The target is a tyrosine-type recombinase/integrase from Acetobacteraceae, a member of a family of enzymes that cut and rejoin DNA. The sequence used here may be just one domain of the protein. Its binding site is a mostly helical surface, with a hydrophobic patch bordered by charged side chains.

Target sequence: MAQSLPKGITYRGPLQYQWRVRARGVYANGVKDTLEEAVAARQDARQRINAGTWDDGQRLRSFTLARGLDYYEEHVLPHKEGGDKERSRLKTWREWHGGAKGREGDWLQYPMSSIMPDQIQAFIDERQRAGSGASTIRNCVAVLSAAFRNCRSRLHLDIPNPCLLVSLPPPPPPPPPPPPRHVTLPASDAVALLAACREGPDYLIHCVLIAIETAMRAGEIRRIQRSHVHKTHVHLPKTKNPRGGVVRARDVPLTEEAEGVISDAMKVISHRPDDWLFGDPGKRGEDGGFTESMLSNAFAAAVKRARGAGLTKSVRFHDLRHIAITELAKDHAGAMELAKLTGHKTLRVLTETYYNPTPLDQAAELRRRRAERKAREKAV

The starting design is a minibinder of 67 residues: MDDAIVRFAARLFRRLLRRGNFEGATQILEYLASQGVDDRTRREFRRILEASGNREIARIFDELFRR

Backbone model:
Amino acid sequence: MAQSLPKGITYRGPLQYQWRVRARGVYANGVKDTLEEAVAARQDARQRINAGTWDDGQRLRSFTLARGLDYYEEHVLPHKEGGDKERSRLKTWREWHGGAKGREGDWLQYPMSSIMPDQIQAFIDERQRAGSGASTIRNCVAVLSAAFRNCRSRLHLDIPNPCLLVSLPPPPPPPPPPPPRHVTLPASDAVALLAACREGPDYLIHCVLIAIETAMRAGEIRRIQRSHVHKTHVHLPKTKNPRGGVVRARDVPLTEEAEGVISDAMKVISHRPDDWLFGDPGKRGEDGGFTESMLSNAFAAAVKRARGAGLTKSVRFHDLRHIAITELAKDHAGAMELAKLTGHKTLRVLTETYYNPTPLDQAAELRRRRAERKAREKAV
Amino acid sequence: MDDAIVRFAARLFRRLLRRGNFEGATQILEYLASQGVDDRTRREFRRILEASGNREIARIFDELFRR
């Protein structure tokens, strides 16, 4: 034991170093296991008292779970996507009995800081026994956890989050991917479908033609800019995904047919005042473009109109990309080349879904390429 | 029939002939015959057939569109 202790520290026995400080009319004290901890605690308390942030626990004891849930619903949820689902989950917590301890009183009126992990675990265990799915339980706990986090951070309350110490059911494994859609569209059906598309909005037939010839996604088609259309490709700049994240820039290579359908669309829609072929995707009204929902709905209406003309299969606008990729795969020998053309990040989807040439197809392609090389060599 | 649709059908027809997909090419001709097309469209498809040199499809064309 040192013969003297730092100012404001008293040794009270093994593992009992009392610290004390008085500053700005506030008195604070506590006990720590070691001298170093007591000195640090005293210094921290002095700094907080001098800064006016010292909390003697009164705010924590008076801040109820009910107030925390109300705060989260009032101040956080209006600014969040999906707030209606979170309101329903908050209602679930407001109606829950709070476990054994919560039944002894109104658990919503307990201090938010007094809610323990074993109470939250009791909710989890009850919902599992009742047959609730893992995702449902995890989502309910996630909303409560967010309420605790936001109250702590936004209100500067030192409230521990009890949701961090519970055992949650594991998320279910992702479902296996649905089988690839094997939508085929005979050539005559494609022509009939276009006739039905002409009866819809003026952009529809052009979007369908572009999708068929380029395999572009609906979101990409609606963002075509005239100044980014080149003879051999269309440039699609980097953009933000409305659901979060970033859509990377890419160049869509154009066959002669694809160049033609884009050129035709640019000629027909040449009177628009802006660079956007189909209107500004970020605007609404007269200067704005169609939405993906508008395109999808217009296409579905056209398919319904074509039904009496011999269309036997349900076709969605998204299926046009699948059909286009299947056609492009016939023209290209390698999955790598096809991946670049279609904007796929990996080869797995292409090799498992689209690029399945028969041995006859592969032999024909090899023979064609060899003949072309021989012809070039002879011309030299 | 709309000019954009005729242009698509013609491009698709050329592509199918080039690839040797004569069943698909015939299906386009059968659809066009069923819808009734003007003389300009018939002449355009006849020109495409003559450039391709496919005698069997040309015979089917003549049968469907009776000159």

All structures and outcomes below come from computation, and none has been checked by experiment.

In the starting model, the binder's first helix lies along the patch. Its Ile5, Phe8, Ala9 and Leu12 cover a surface that includes target Ala187, Val191, Leu194, Ile205 and Leu209, while Ile28 and Tyr31 reach in from the second helix. Around the edge, binder Asp2 pairs with target Arg198, and several binder arginines pair with acidic target residues. Each mutant is made from the running best and compared with it, beginning with the starting design.

## Mutant 1: Ala4Gly

Ala4Gly weakens predicted binding. Ala4, early in the binder's first helix, only grazes target Arg198, yet with glycine there the binder can no longer be placed reliably on the target. So small a contact hardly explains the loss. Glycine makes a backbone more flexible and is poor at forming helices, so the mutation may loosen the start of the binding helix.

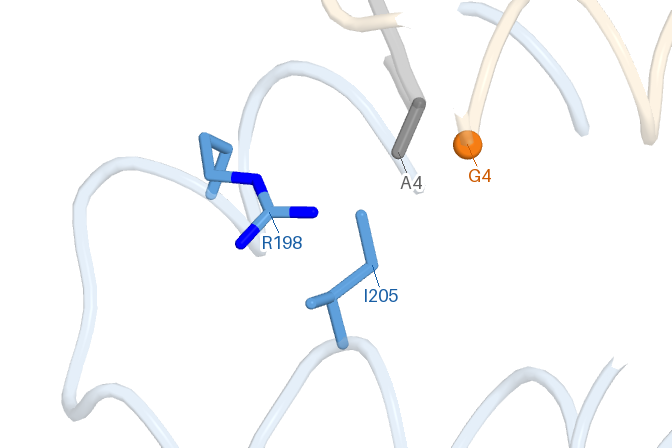
Ala4Gly near target Arg198 and Ile205, with the old side chain in gray, the new one in orange and target residues in blue. The close-ups each come from a single predicted structure, whose polar contacts are dashed; the description keeps to bonds found in a majority of the models.

## Mutant 2: Ile5Ala

Ile5Ala is a predicted loss. Ile5, also in the first helix, rests against target Leu194, Ala195 and Ile205. The alanine mutant has no dependable bound model, so its contacts cannot be read. A lone methyl group probably covers too little of this hydrophobic surface.

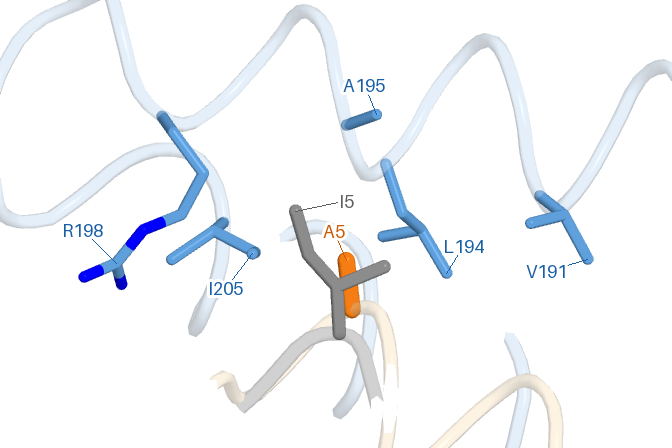
Ile5Ala with target Val191, Leu194, Ala195, Arg198 and Ile205.

## Mutant 3: Ile28Val

With Ile28Val, predicted binding is about the same. In the binder's second helix, isoleucine and valine both sit against target Ala187, which suggests that the extra carbon of isoleucine adds little. With no gain to carry forward, the running best keeps Ile28.

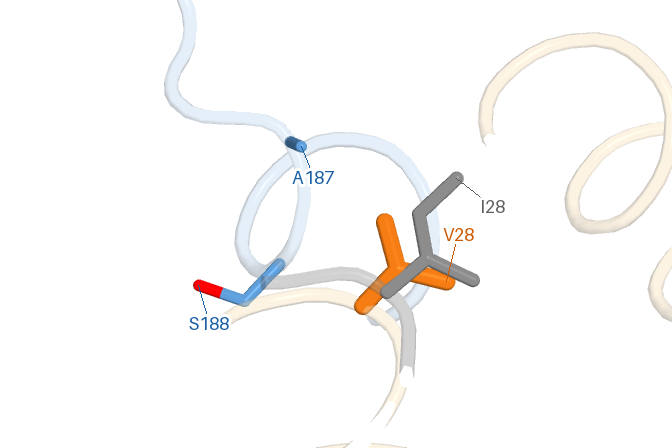
Ile28Val beside target Ala187 and Ser188.

## Mutant 4: Ile5Gln

The modelled interaction gets much weaker with Ile5Gln. Isoleucine's packing against target Leu194, Ala195 and Ile205 gives way to a complex whose arrangement is uncertain. Glutamine has ample length, but it ends in a polar amide. Burying that group among hydrocarbon side chains would likely cost hydrogen bonds to water without replacing them.

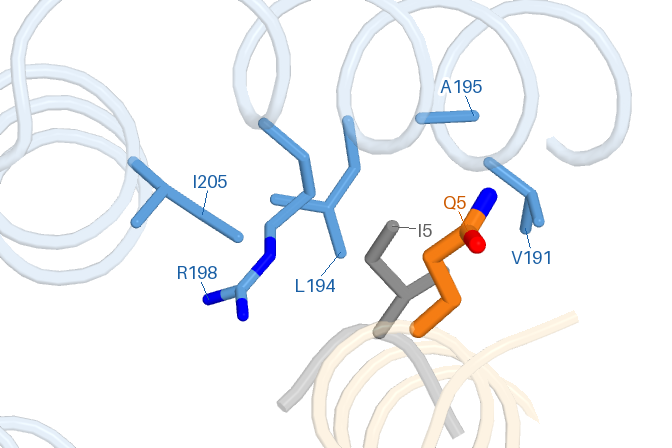
Ile5Gln shown with target Val191, Leu194, Ala195, Arg198 and Ile205.

## Mutant 5: Arg19Ile

Arg19Ile is expected to hurt. Arg19, at the far end of the binder's first helix, forms salt bridges with target Glu327 and Asp331, whereas isoleucine makes no lasting contact with the target. The bridge between binder Arg15 and target Glu213 disappears as well. A long, positive side chain appears to secure this end of the helix on the acidic rim, which a shorter, uncharged one cannot do.

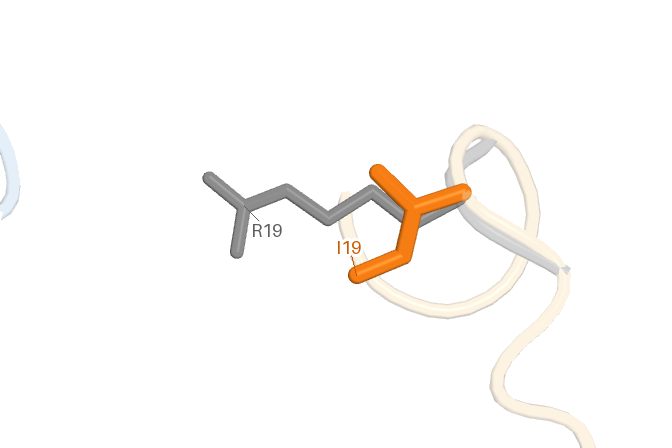
Arg19Ile, with the old binder laid onto the new pose and no target residue near enough to draw.

## Mutant 6: Ile5Ser

Ile5Ser brings a large predicted loss. Once again the isoleucine that met target Leu194, Ala195 and Ile205 is gone, and no trustworthy binding arrangement emerges. Serine is close to alanine in size but carries a hydroxyl group. Since serine and glutamine both cost more than alanine does, polarity seems to add a penalty beyond that of lost bulk.

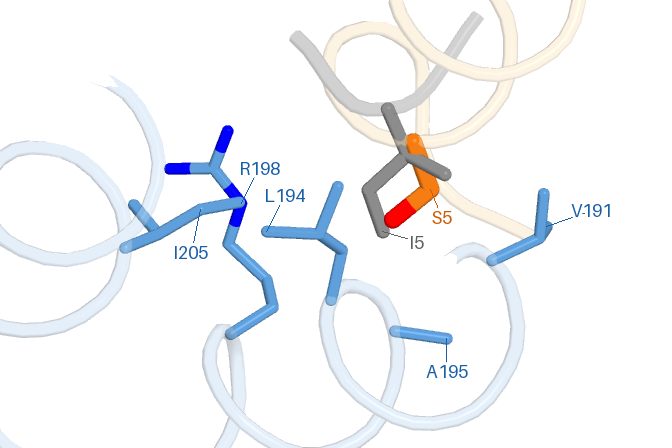
Ile5Ser near target Val191, Leu194, Ala195, Arg198 and Ile205.

## Mutant 7: Ile5Val

Ile5Val makes predicted binding stronger. Valine keeps the contacts with target Leu194 and Ala195 and gives up the one with Ile205, so the contacts alone do not explain the gain. It retains isoleucine's branched, hydrophobic character in a smaller volume, which may let the helix settle more comfortably. Together, the variants at position 5 suggest a spot for a nonpolar side chain that is compact but larger than alanine. This mutant becomes the running best, and Val5 is carried forward.

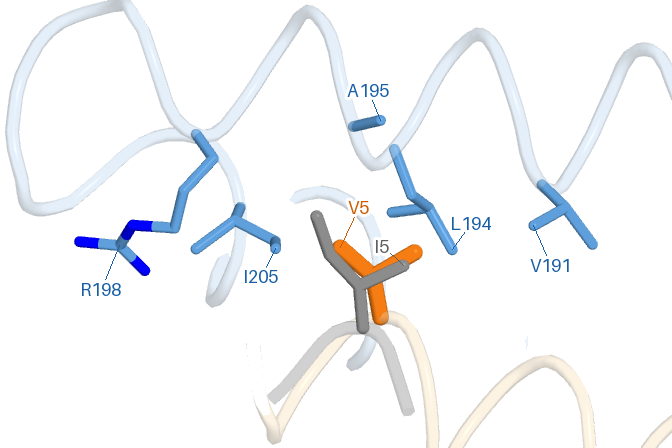
Ile5Val alongside target Val191, Leu194, Ala195, Arg198 and Ile205.

## Mutant 8: Phe8Leu

Phe8Leu is far inferior by the score. Phe8 projects from the first helix into the middle of the patch, meeting target Ala190, Val191, Leu194, Leu209 and Ile212. With leucine, the binder's position on the target becomes uncertain. Both side chains are hydrophobic, so the likely difference is size and shape: a broad aromatic ring can span a pocket that leucine would leave partly empty.

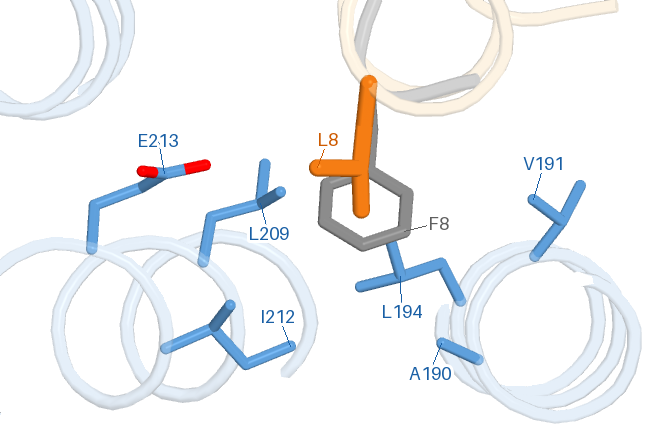
Phe8Leu among target Ala190, Val191, Leu194, Leu209, Ile212 and Glu213.

## Mutant 9: Tyr31Glu

For Tyr31Glu, predicted binding is much weaker. Tyr31, in the second helix, lies over target Ser188, Val191 and Ala192. Glutamate touches these same residues, although binder Ala9 loses its contact with Val191. The probable trouble is a negative charge replacing an aromatic ring on a largely nonpolar surface. Touching the same neighbours does not guarantee an equally favorable interaction.

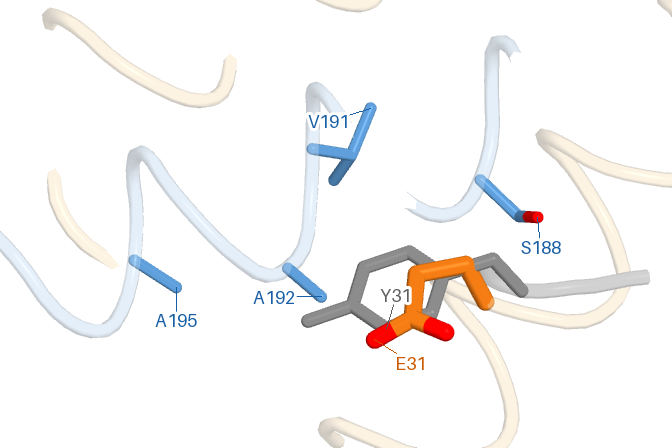
Tyr31Glu over target Ser188, Val191, Ala192 and Ala195.

## Mutant 10: Ala9Met

Ala9Met is expected to hurt badly. Ala9, in the first helix, sits against target Val191, and the methionine mutant yields no reliable bound structure. When even a methyl group reaches the target, there may be little room for more. A long side chain could push the helix away and disturb the packing of neighbouring Phe8.

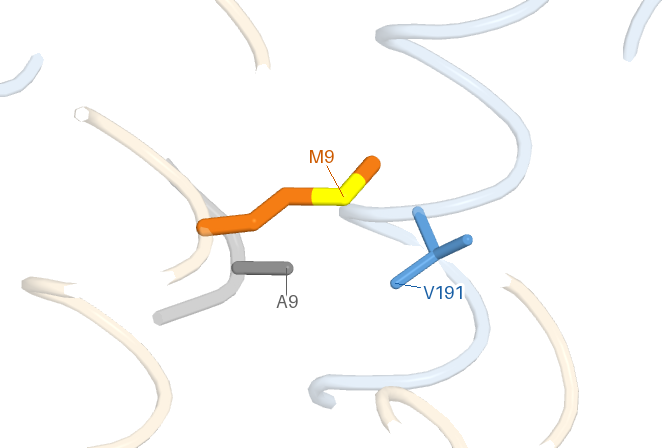
Ala9Met facing target Val191.

## Mutant 11: Leu16Phe

A large predicted loss follows from Leu16Phe. Leu16, late in the first helix, only brushes target Ala187, while phenylalanine makes fuller contact with it. That added contact does not account for the outcome. The rigid ring may crowd the interface or disturb the packing between the binder's own helices.

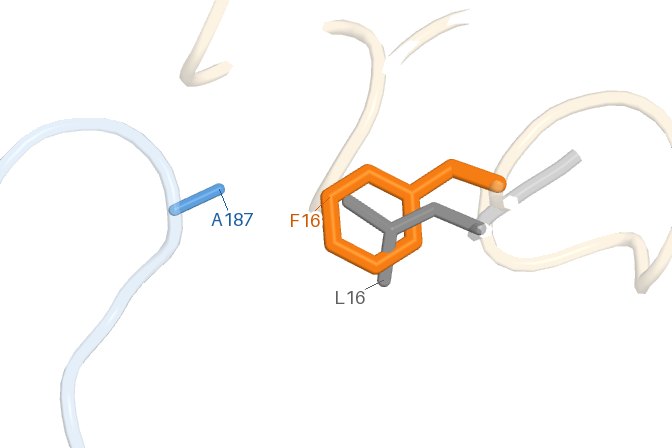
Leu16Phe near target Ala187.

## Mutant 12: Arg11Lys

Arg11Lys weakens the modelled interaction. In the running best, Arg11 of the first helix forms a salt bridge with target Glu213 and lies against Glu257. Lysine keeps the Glu257 contact but loses the bridge. The charge is unchanged, so geometry probably matters: arginine reaches farther, and its flat guanidinium group offers more ways to hydrogen-bond to a carboxylate.

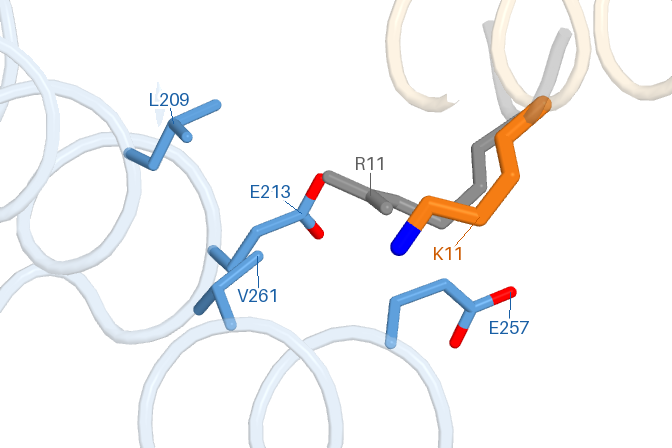
Arg11Lys with target Leu209, Glu213, Glu257 and Val261.

## Mutant 13: Leu16Val

Leu16Val is inferior by the score. Leucine's light touch on target Ala187 is lost, and valine finds no consistent target contact of its own. Valine is shorter and less favorable in a helix. With both a larger and a smaller replacement faring worse, leucine may simply fit this space best, perhaps supporting the binder's fold as much as the interface.

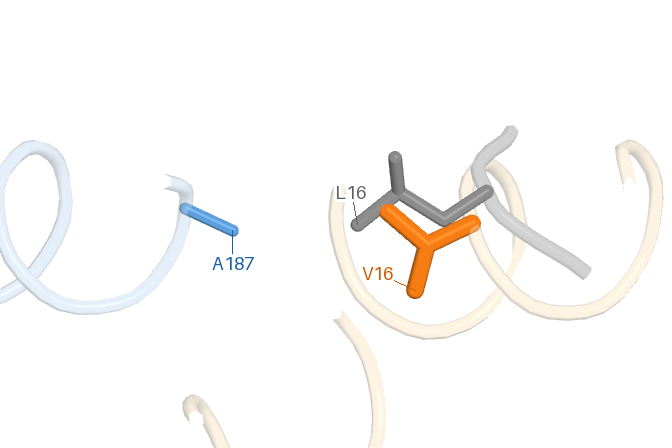
Leu16Val near target Ala187.

## Mutant 14: Ala4Ile

Ala4Ile is a predicted gain. In the running best, Ala4 only skims target Ile205 and Leu209, whereas isoleucine settles against Ile205. This is the target residue that position 5 stopped touching when it became valine, so the new side chain plausibly covers hydrophobic surface left open. The order at position 4, with glycine below alanine and isoleucine above it, fits a benefit from nonpolar bulk, though isoleucine is tested only alongside Val5. The mutant becomes the running best, carrying Ile4 and Val5.

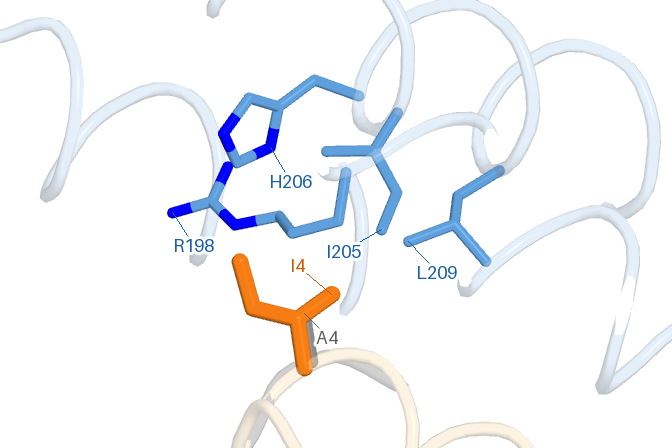
Ala4Ile beside target Arg198, Ile205, His206 and Leu209.

## Mutant 15: Tyr31Leu

With Tyr31Leu, the modelled interaction gets weaker. Tyrosine here touches target Val191 and Ala192; leucine touches those and Ser188 too, but binder Arg11 loses its contact with target Glu257. The local contacts do not explain the loss. Leucine costs less than glutamate did in an earlier background, which suggests that nonpolar character helps and that the flat ring suits this surface better still. Tyr31 stays.

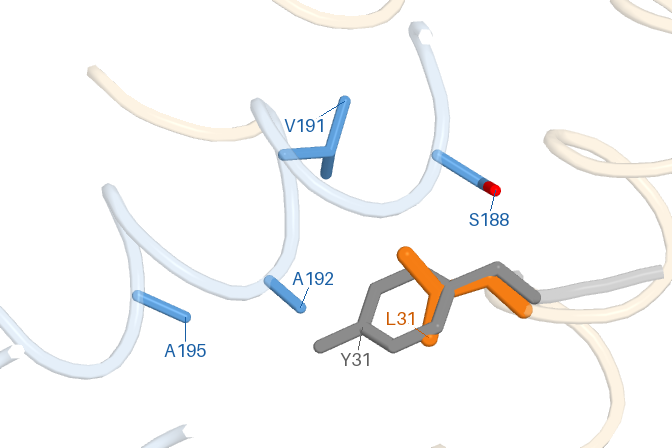
Tyr31Leu over target Ser188, Val191, Ala192 and Ala195.

## The final design

The overall best is mutant 14, which differs from the start by Ala4Ile + Ile5Val. Its predicted binding is much stronger than that of the starting design, and its interface is modelled with confidence.

Final sequence: MDDIVVRFAARLFRRLLRRGNFEGATQILEYLASQGVDDRTRREFRRILEASGNREIARIFDELFRR

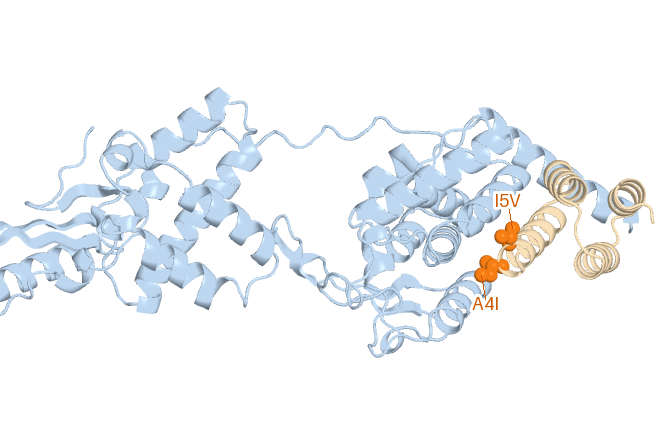
The whole final complex, with the target in pale blue, the binder in pale orange and the Ala4Ile + Ile5Val side chains as orange spheres.

## What this target wants

The predictions favor a helix whose hydrophobic side chains are closely matched in size to the patch. Binder Phe8 supplies a central aromatic ring against target Ala190, Val191, Leu194 and Leu209. Beside it, the preferred residues are isoleucine at position 4 for target Ile205, valine at 5 for target Leu194 and Ala195, and a small alanine at 9 for target Val191. Binder Tyr31 covers target Val191 and Ala192. Near target Ala187, position 16 does best with leucine, position 28 accepts isoleucine or valine, and Leu12 makes contact but is untested.

At the rim, the predictions favor arginine at binder positions 11 and 19. In the final model Arg11 rests on target Glu257, while Arg19 bridges to target Glu327 and Asp331 despite the nearby positive charge of target Lys330. Binder Asp2, Arg7 and Arg15 pair with target Arg198, Asp264 and Glu213 respectively, though none is tested by mutation.

The changes to avoid, by these predictions, are glycine at 4, alanine or a polar residue at 5, a negative charge at 31, leucine in place of the rings at 8 and 31, extra bulk at 9 or 16, valine at 16, and replacement of Arg11 or Arg19, even by lysine in the case of Arg11.